Interviewer: The target is a DUF1795 domain-containing protein from Micromonosporaceae, possibly just one domain of it.

Target sequence: MCKRTDLRPLAELSLTVARTDPKPPLGQPGAACLFEMRTKDGHEANLRVEAATPASEQEARLLYRATAQVTVMTPAGVITGVGDEAEAYTRRSEPGFKYAEYMVRARTGNLVMKVWLAVGGASYAATETLAPKALTLLKATQAAVPTV

Starting binder: MSREERAERKLEKLAKKLLKRARKYLESQGFDIDTGKLPGPNGPKIFIRYQRLINEAWDEIEAELSKEFRR

In silico complex, binder last:
Amino acid sequence: MCKRTDLRPLAELSLTVARTDPKPPLGQPGAACLFEMRTKDGHEANLRVEAATPASEQEARLLYRATAQVTVMTPAGVITGVGDEAEAYTRRSEPGFKYAEYMVRARTGNLVMKVWLAVGGASYAATETLAPKALTLLKATQAAVPTV
Amino acid sequence: MSREERAERKLEKLAKKLLKRARKYLESQGFDIDTGKLPGPNGPKIFIRYQRLINEAWDEIEAELSKEFRR
């Protein structure tokens, strides 16, 4: 996943990758990568891309449903035209700086994906800035992952 | 009970446990989940650890799903 993820959609944010953390799937074929990044001003930014390919669409539906509950982020609506089903989430917090999060989850057949993008700063990054970038990353990565 | 129903029940229980664990970590560090504020100088470190717990929870759910269907 770390080598598959095209970071060019993030170019406008001027993020520098400080560290990547590739994580092999646990018991399922899939991939994930956490990108630890810094803004130009030295604040934290993070991107996680995760893909799972359960053996069937039935299993993928279960995974998608179960993972909907594992977040403190606020639901931001259903997304149409992205996979077979997709939902967005947002959150704003202050862990010593303003931290804006956007997450999209999508299922297409037996492929379940998550893109979580978070940017720190002196002010909250706008959802209108984060959402298009997360969606572009999800669509590009989805096209690169085999499905059944 | 079908394999799907058994798996769904187990995954929901696991998801609730993993969320509770992550929330407890934040609360133990003084994070107010409702206001989004974290007092003190260690905010960035605490929040990074919390985010890793949430991201790891997805991996644990996927692993449990695999165990339920791998028979």

Designer: Every structure and binding outcome here is a prediction, untested by experiment.

Interviewer: Does binding survive A7W, Y50I and W58D intact?

Designer: No, it is predicted to weaken sharply. In the starting binder, Ala7 grazes the target's Leu62, Tyr50 rests on its Val72, and Trp58 lies against its Glu50, Thr67, Arg105 and Lys114. The mutant has no reliable modelled placement, so its contacts cannot tell us which mutation is responsible.

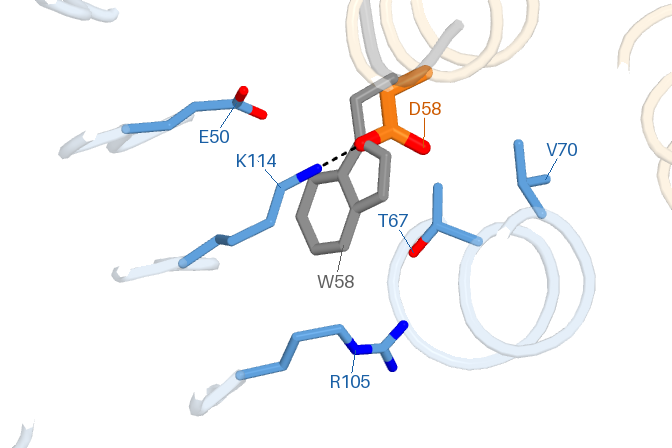
W58D near the target's Glu50, Thr67 and Lys114, with the old side chain gray, the new one orange and target residues blue. The close-ups each come from a single predicted structure, whose polar contacts are dashed; the text follows the consensus of the predictions, so the two can differ.

Interviewer: What happens to binding when the starting design carries E4A, E12N and W58E?

Designer: It probably improves, making this the running best. On the binder's first helix, Ala4 gives up a hydrogen bond to the target's Gln58, while Asn12 gains one to its Gln69. On the second helix, Glu58 trades tryptophan's broad contact for a salt bridge with the target's Lys114. That pairing may offset having the target's like-charged Glu50 nearby.

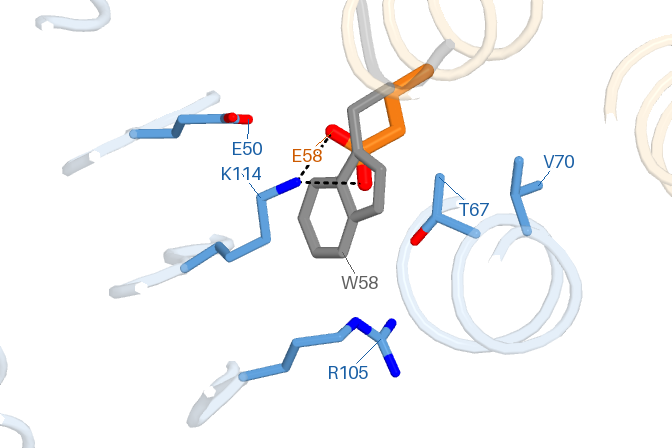
W58E beside the target's Glu50, Thr67 and Lys114.

Interviewer: Is a variant with L19Y, R23P and E58Y expected to keep, gain or lose binding?

Designer: It is likely to lose a great deal. Binder position 19 shifts from the target's Val70 and Thr71 to its Gln69, and Tyr58 cannot form the salt bridge. Pro23 still touches the target's Val72, but proline may strain the first helix.

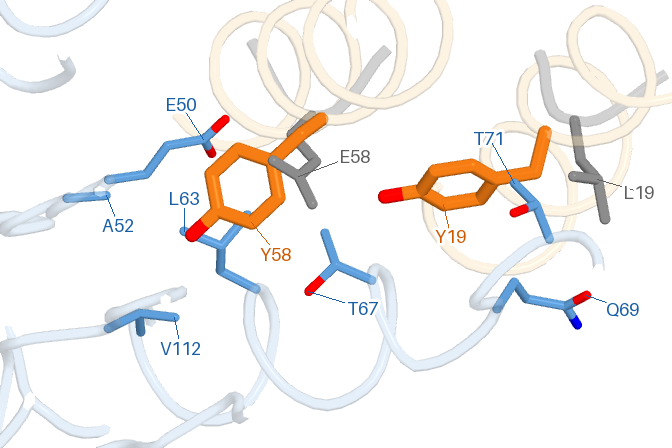
E58Y and L19Y with the target's Glu50, Thr67, Gln69 and Thr71.

Interviewer: Do E8L and R70F make the binder stickier?

Designer: No, less sticky in the prediction. Leu8, on the first helix, touches the target's Leu62 and Arg65 but lacks the charge that paired Glu8 with that arginine. Phe70, near the binder's end, only brushes the target's Ala55 and Glu59, which seems poor compensation.

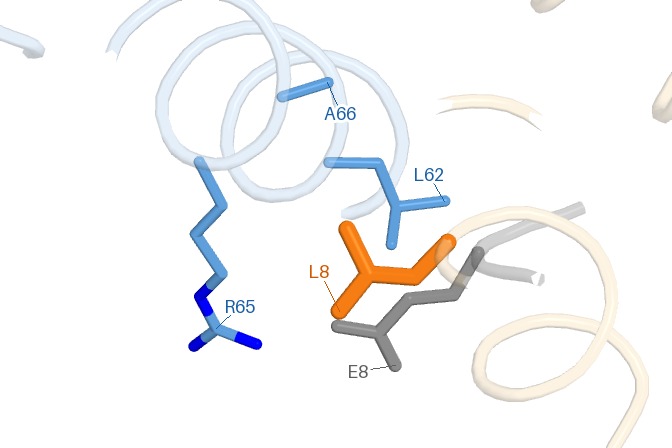
E8L next to the target's Leu62, Arg65 and Ala66.

Interviewer: Does binding hold up under E62S, S66N and F69M?

Designer: Yes, it is predicted to improve, and all three join the running best. Late in the binder's second helix, Ser62 leaves the target's Leu63 to hydrogen-bond with its Gln28. Asn66, replacing a serine with no stable contact, bonds to Gln28 and the Gly27 backbone. Short polar groups plausibly suit that target loop. Met69 keeps only the target's Glu59 among phenylalanine's partners.

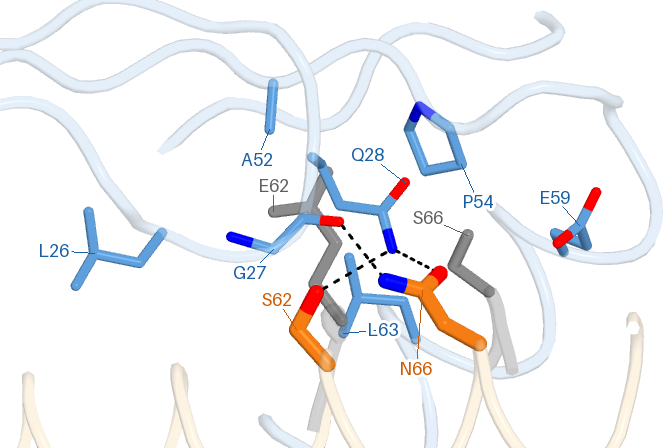
E62S and S66N by the target's Gly27, Gln28 and Leu63.

Interviewer: How does binding respond to L19F, N55M and S62D?

Designer: It probably deteriorates. The binder's Phe19 extends to the target's Val72, and Met55 settles against its Arg48. However, Asp62 exchanges serine's contacts with the target's Gly27 and Gln28 for Leu63, and the binder's Tyr50 and Asp59 lose hydrogen bonds to the target backbone. Those losses may outweigh the added packing.

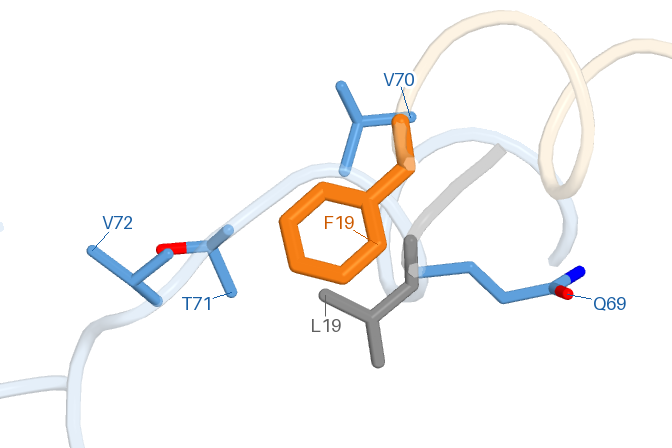
L19F against the target's Val70, Thr71 and Val72.

Interviewer: Should we expect a gain, a loss or no change from A15R, F31Y and L65M?

Designer: A large loss is likely, and the contacts don't explain its size. The binder's Arg15 moves from the target's Gln69 to its Val70 and Ala66 backbone, Tyr31 in the binder's loop gains a hydrogen bond to the target's Arg91, and Met65 keeps leucine's partners. The binder's Asn12 does lose its bond to Gln69.

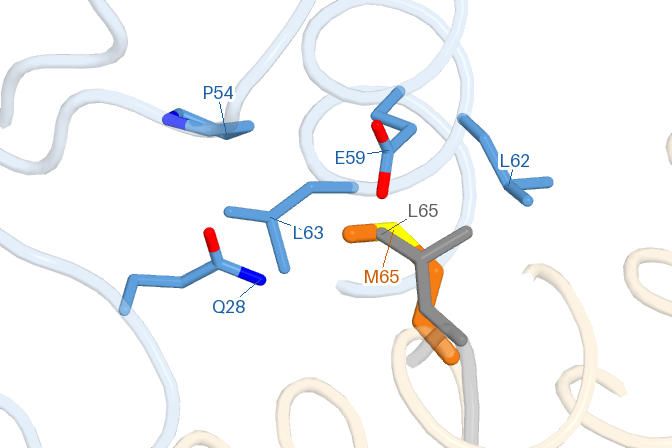
L65M among the target's Glu59, Leu62 and Leu63.

Interviewer: Is the binder stickier with A4I, I61V and S62N?

Designer: No, it is modelled as far less sticky. Ile4 adds contact with the target's Leu62, but the shorter Val61 loses its Ala66, keeping only Thr67. Asn62 touches the target's Gln28 and Leu63 without serine's hydrogen bond, perhaps because it is too large for that spot.

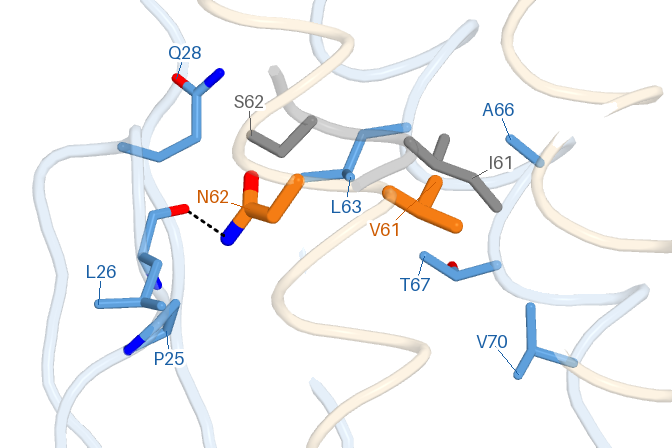
S62N and I61V near the target's Gln28, Leu63, Ala66 and Thr67.

Interviewer: Does binding come through L19R, Y50V and E58L unharmed?

Designer: No, the prediction is much weaker. Arg19 gains a hydrogen bond to the target's Thr71 backbone. But Val50, apparently too short, loses both tyrosine's packing and its backbone bond at the target's Val72, and Leu58 forfeits the salt bridge to its Lys114.

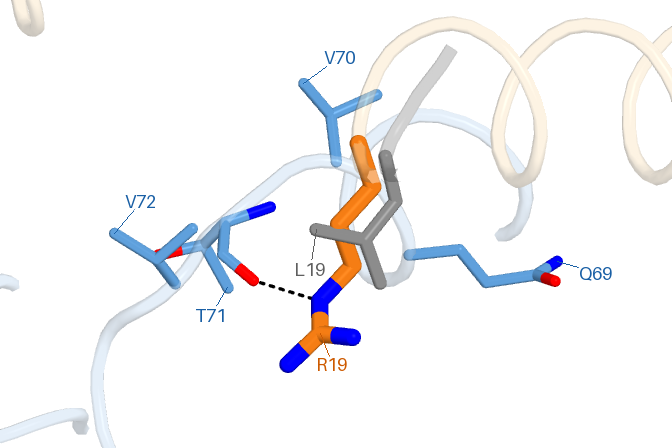
L19R along the target's Gln69, Val70 and Thr71.

Interviewer: What do L19H and E58Y do to binding?

Designer: It probably declines. His19 adds hydrogen bonds along the target's backbone from Gln69 to Thr71. Tyr58 lies against the target's Thr67, Val70 and Lys114 but has no charge to pair with the lysine, and the binder's Ser62 loses its bond to the target's Gln28. Extra contacts need not mean a better design.

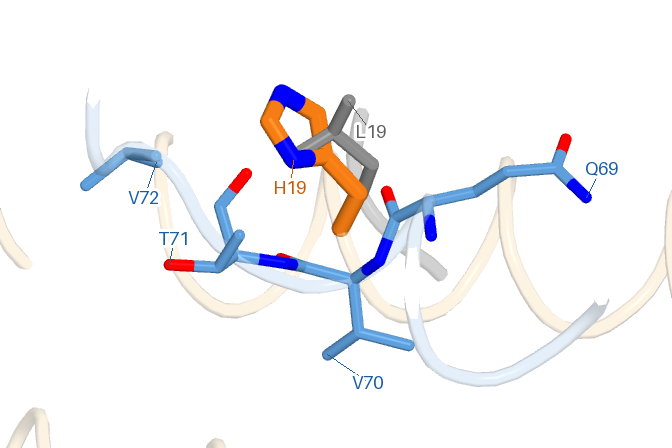
L19H beside the target's Gln69, Val70, Thr71 and Val72.

Interviewer: Would A15Q, I33W and F47L keep, gain or lose binding?

Designer: They are likely to lose binding. Gln15 touches the target's Gln69 as alanine did, but the binder's Asn12 loses its bond there, possibly through crowding. In the binder's loop, position 33 swaps a faint contact with the target's Arg91 for one with Val72. Leu47, on the second helix, keeps the target's Pro95 and Tyr99 but loses Ser93.

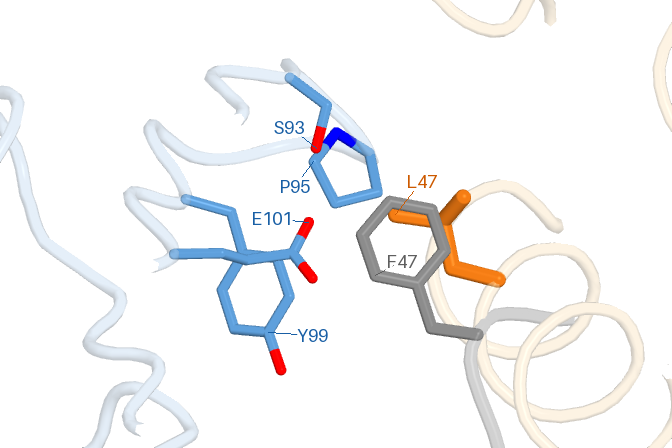
F47L facing the target's Ser93, Pro95 and Tyr99.

Interviewer: Do D34E and F47Y give a stickier binder?

Designer: Yes, stickier by prediction, and both enter the running best. Binder loop position 34 has no lasting target contact either way. Tyr47 leaves the target's Ser93 but keeps a ring against Pro95 and Tyr99, and its hydroxyl can now hydrogen-bond to Glu101. That is the likelier explanation, though the mutations are not separated.

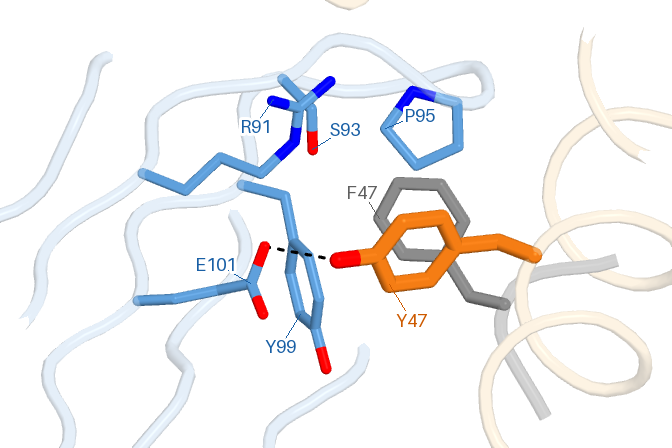
F47Y with the target's Pro95, Tyr99 and Glu101.

Interviewer: Does binding withstand I48Q, Y50F and S62A?

Designer: Yes, it is computed to improve, giving a new running best. Gln48 turns a marginal contact with the target's Glu44 into a hydrogen bond. Phe50 loses its backbone bond to the target's Val72 but stays against it. Ala62 gives up serine's bond to the target's Leu26, yet holds Gln28 through its own backbone, so neither hydroxyl seems essential. The binder's Tyr47 and Asn55 also gain bonds to the target's Arg91 and Lys114, respectively.

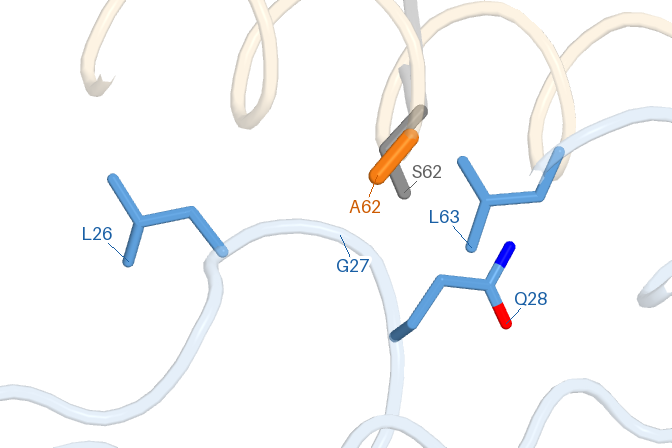
S62A by the target's Leu26, Gly27 and Gln28.

Interviewer: What becomes of binding with Q51K and N55V?

Designer: It probably stays level, so the running best stands. Midway along the second helix, Lys51 stays against the target's Trp116 and adds a salt bridge to its Glu101. Val55 still touches the target's Arg48 but loses asparagine's hydrogen bonds to it and Lys114. Gain and loss may cancel.

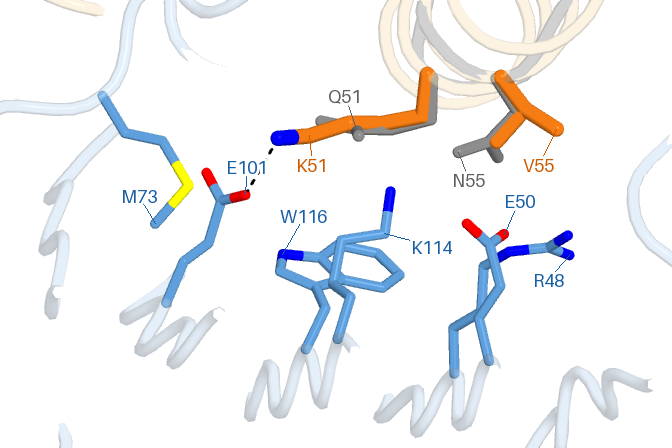
Q51K and N55V near the target's Arg48, Glu101, Lys114 and Trp116.

Interviewer: What is the expectation for F31W, G43Y and N66Q?

Designer: Likely a large loss of binding. Trp31 presses more firmly on the target's Arg91, and Gln66 keeps the bond to its Gly27 backbone. Tyr43 covers the target's Pro95 and Phe97, but the binder's Pro44 loses both and Tyr47 loses Pro95. Replacing glycine with a ring may displace its neighbours.

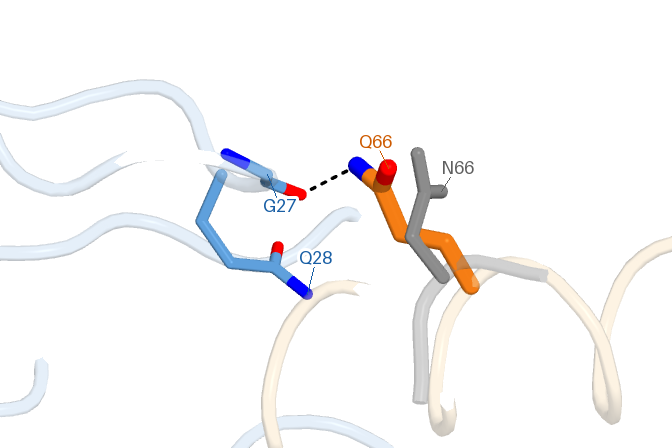
N66Q next to the target's Gly27 and Gln28.

Interviewer: Does combining K17R, Q51K and N55V make it stickier?

Designer: No, it is predicted to be about as sticky as the running best, which stays. Lys51 and Val55 repeat their trade of hydrogen bonds for a salt bridge. Binder position 17, on the first helix, has no persistent target contact with either residue, so K17R looks neutral.

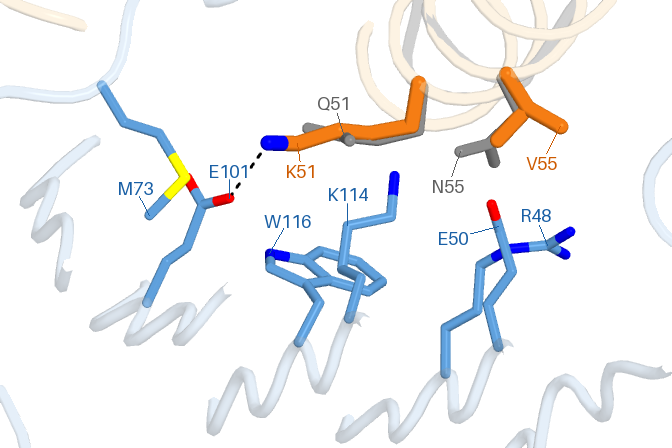
Q51K and N55V with the target's Arg48, Glu101, Lys114 and Trp116.

Interviewer: Is binding intact after A4T, L38F and D59E?

Designer: Yes, about unchanged in the prediction, and none is carried forward. Thr4 adds a hydrogen bond to the target's Gln58 without evident benefit. Phe38 keeps leucine's backbone pairing with the target's Glu94, which needs no particular side chain, and Glu59 meets the target's Leu26 as aspartate did.

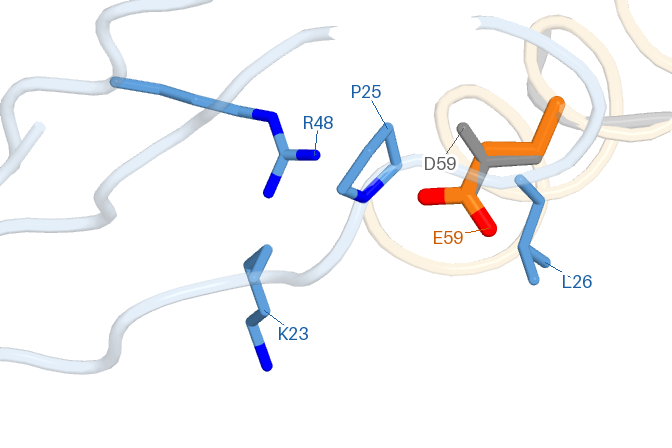
D59E near the target's Lys23, Pro25 and Leu26.

Interviewer: How does binding fare with E8Q, Y47P and Q51A?

Designer: It probably worsens. Gln8 trades the salt bridge with the target's Arg65 for a bond to its Leu62 backbone, while Ala51 still touches its Trp116. Pro47 loses tyrosine's bonds to the target's Arg91 and Glu101, and may distort the helix. The binder's Leu38 also loses its backbone pairing.

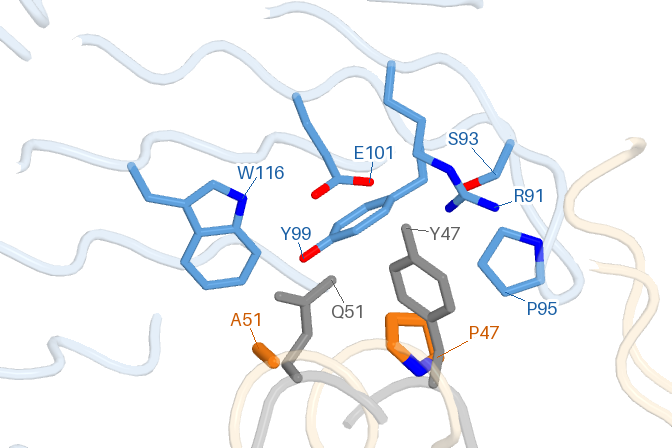
Y47P and Q51A by the target's Arg91, Tyr99, Glu101 and Trp116.

Interviewer: Are E8F, F50I and A62H expected to keep, gain or lose binding?

Designer: They are likely to lose heavily. Phe8 cannot form the salt bridge to the target's Arg65, and Ile50 no longer reaches its Val72. His62 keeps the backbone bond and adds packing against the target's Gly27, Gln28 and Leu63, but its bulk may shift the binder, whose Ile33 and Asn55 each lose a hydrogen bond.

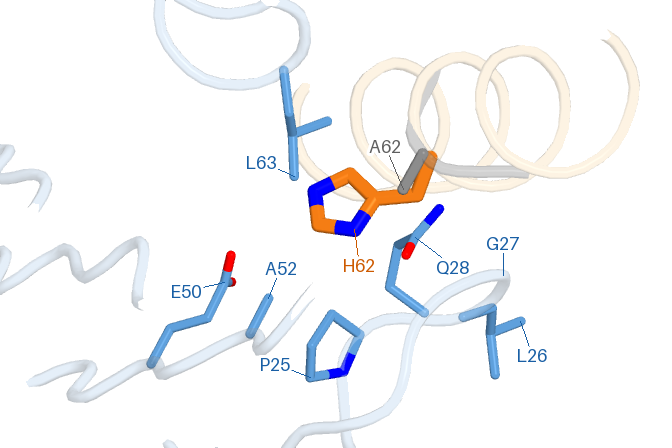
A62H among the target's Gly27, Gln28 and Leu63.

Interviewer: Which design is best overall?

Designer: The one from round 13, carrying E4A, E12N, D34E, F47Y, I48Q, Y50F, W58E, E62A, S66N and F69M. Its interface is modelled with confidence, and its predicted binding is far better than the start's.

Final binder: MSRAERAERKLNKLAKKLLKRARKYLESQGFDIETGKLPGPNGPKIYQRFQRLINEAEDEIAAELNKEMRR

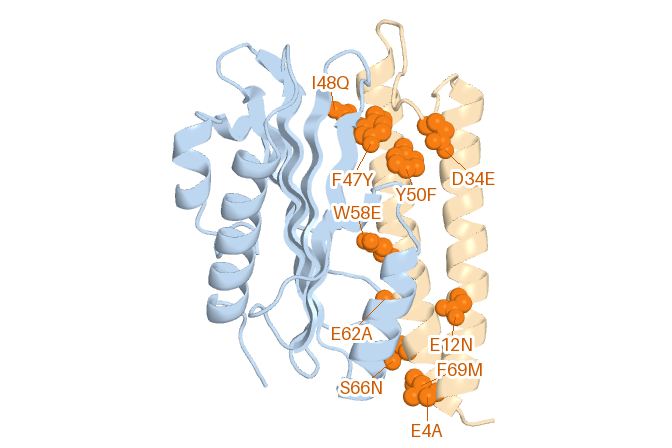
The whole final complex, with the target pale blue, the binder pale orange and side chains that differ from the start as orange spheres.

Interviewer: What does this target want from a binder?

Designer: The mutations come in groups, so each preference is an inference. On the binder's first helix, the predictions favor Glu8 opposite the target's Arg65, Asn12 and a small Ala15 at its Gln69, and Leu19 at its Thr71. The binder's loop holds the target's Arg91 and Glu94 through backbone hydrogen bonds.

On the second helix, they favor tyrosine at 47, combining a ring against the target's Pro95 and Tyr99 with bonds to its Arg91 and Glu101. They also favor Gln48 for the target's Glu44, an aromatic ring at 50 for its Val72, and Glu58 for its Lys114. Alanine or serine at 62 and asparagine at 66 suit the target's Gly27 and Gln28, while the binder's Ile61 and Leu65 supply hydrophobic contact with the target's helix.

The predictions argue against uncharged residues at binder position 8, branched aliphatic ones at 50, bulk at 15, 43 or 62, and new prolines in the helices. Every round that replaces Leu19 or Glu58 also fares worse, even when it adds contacts.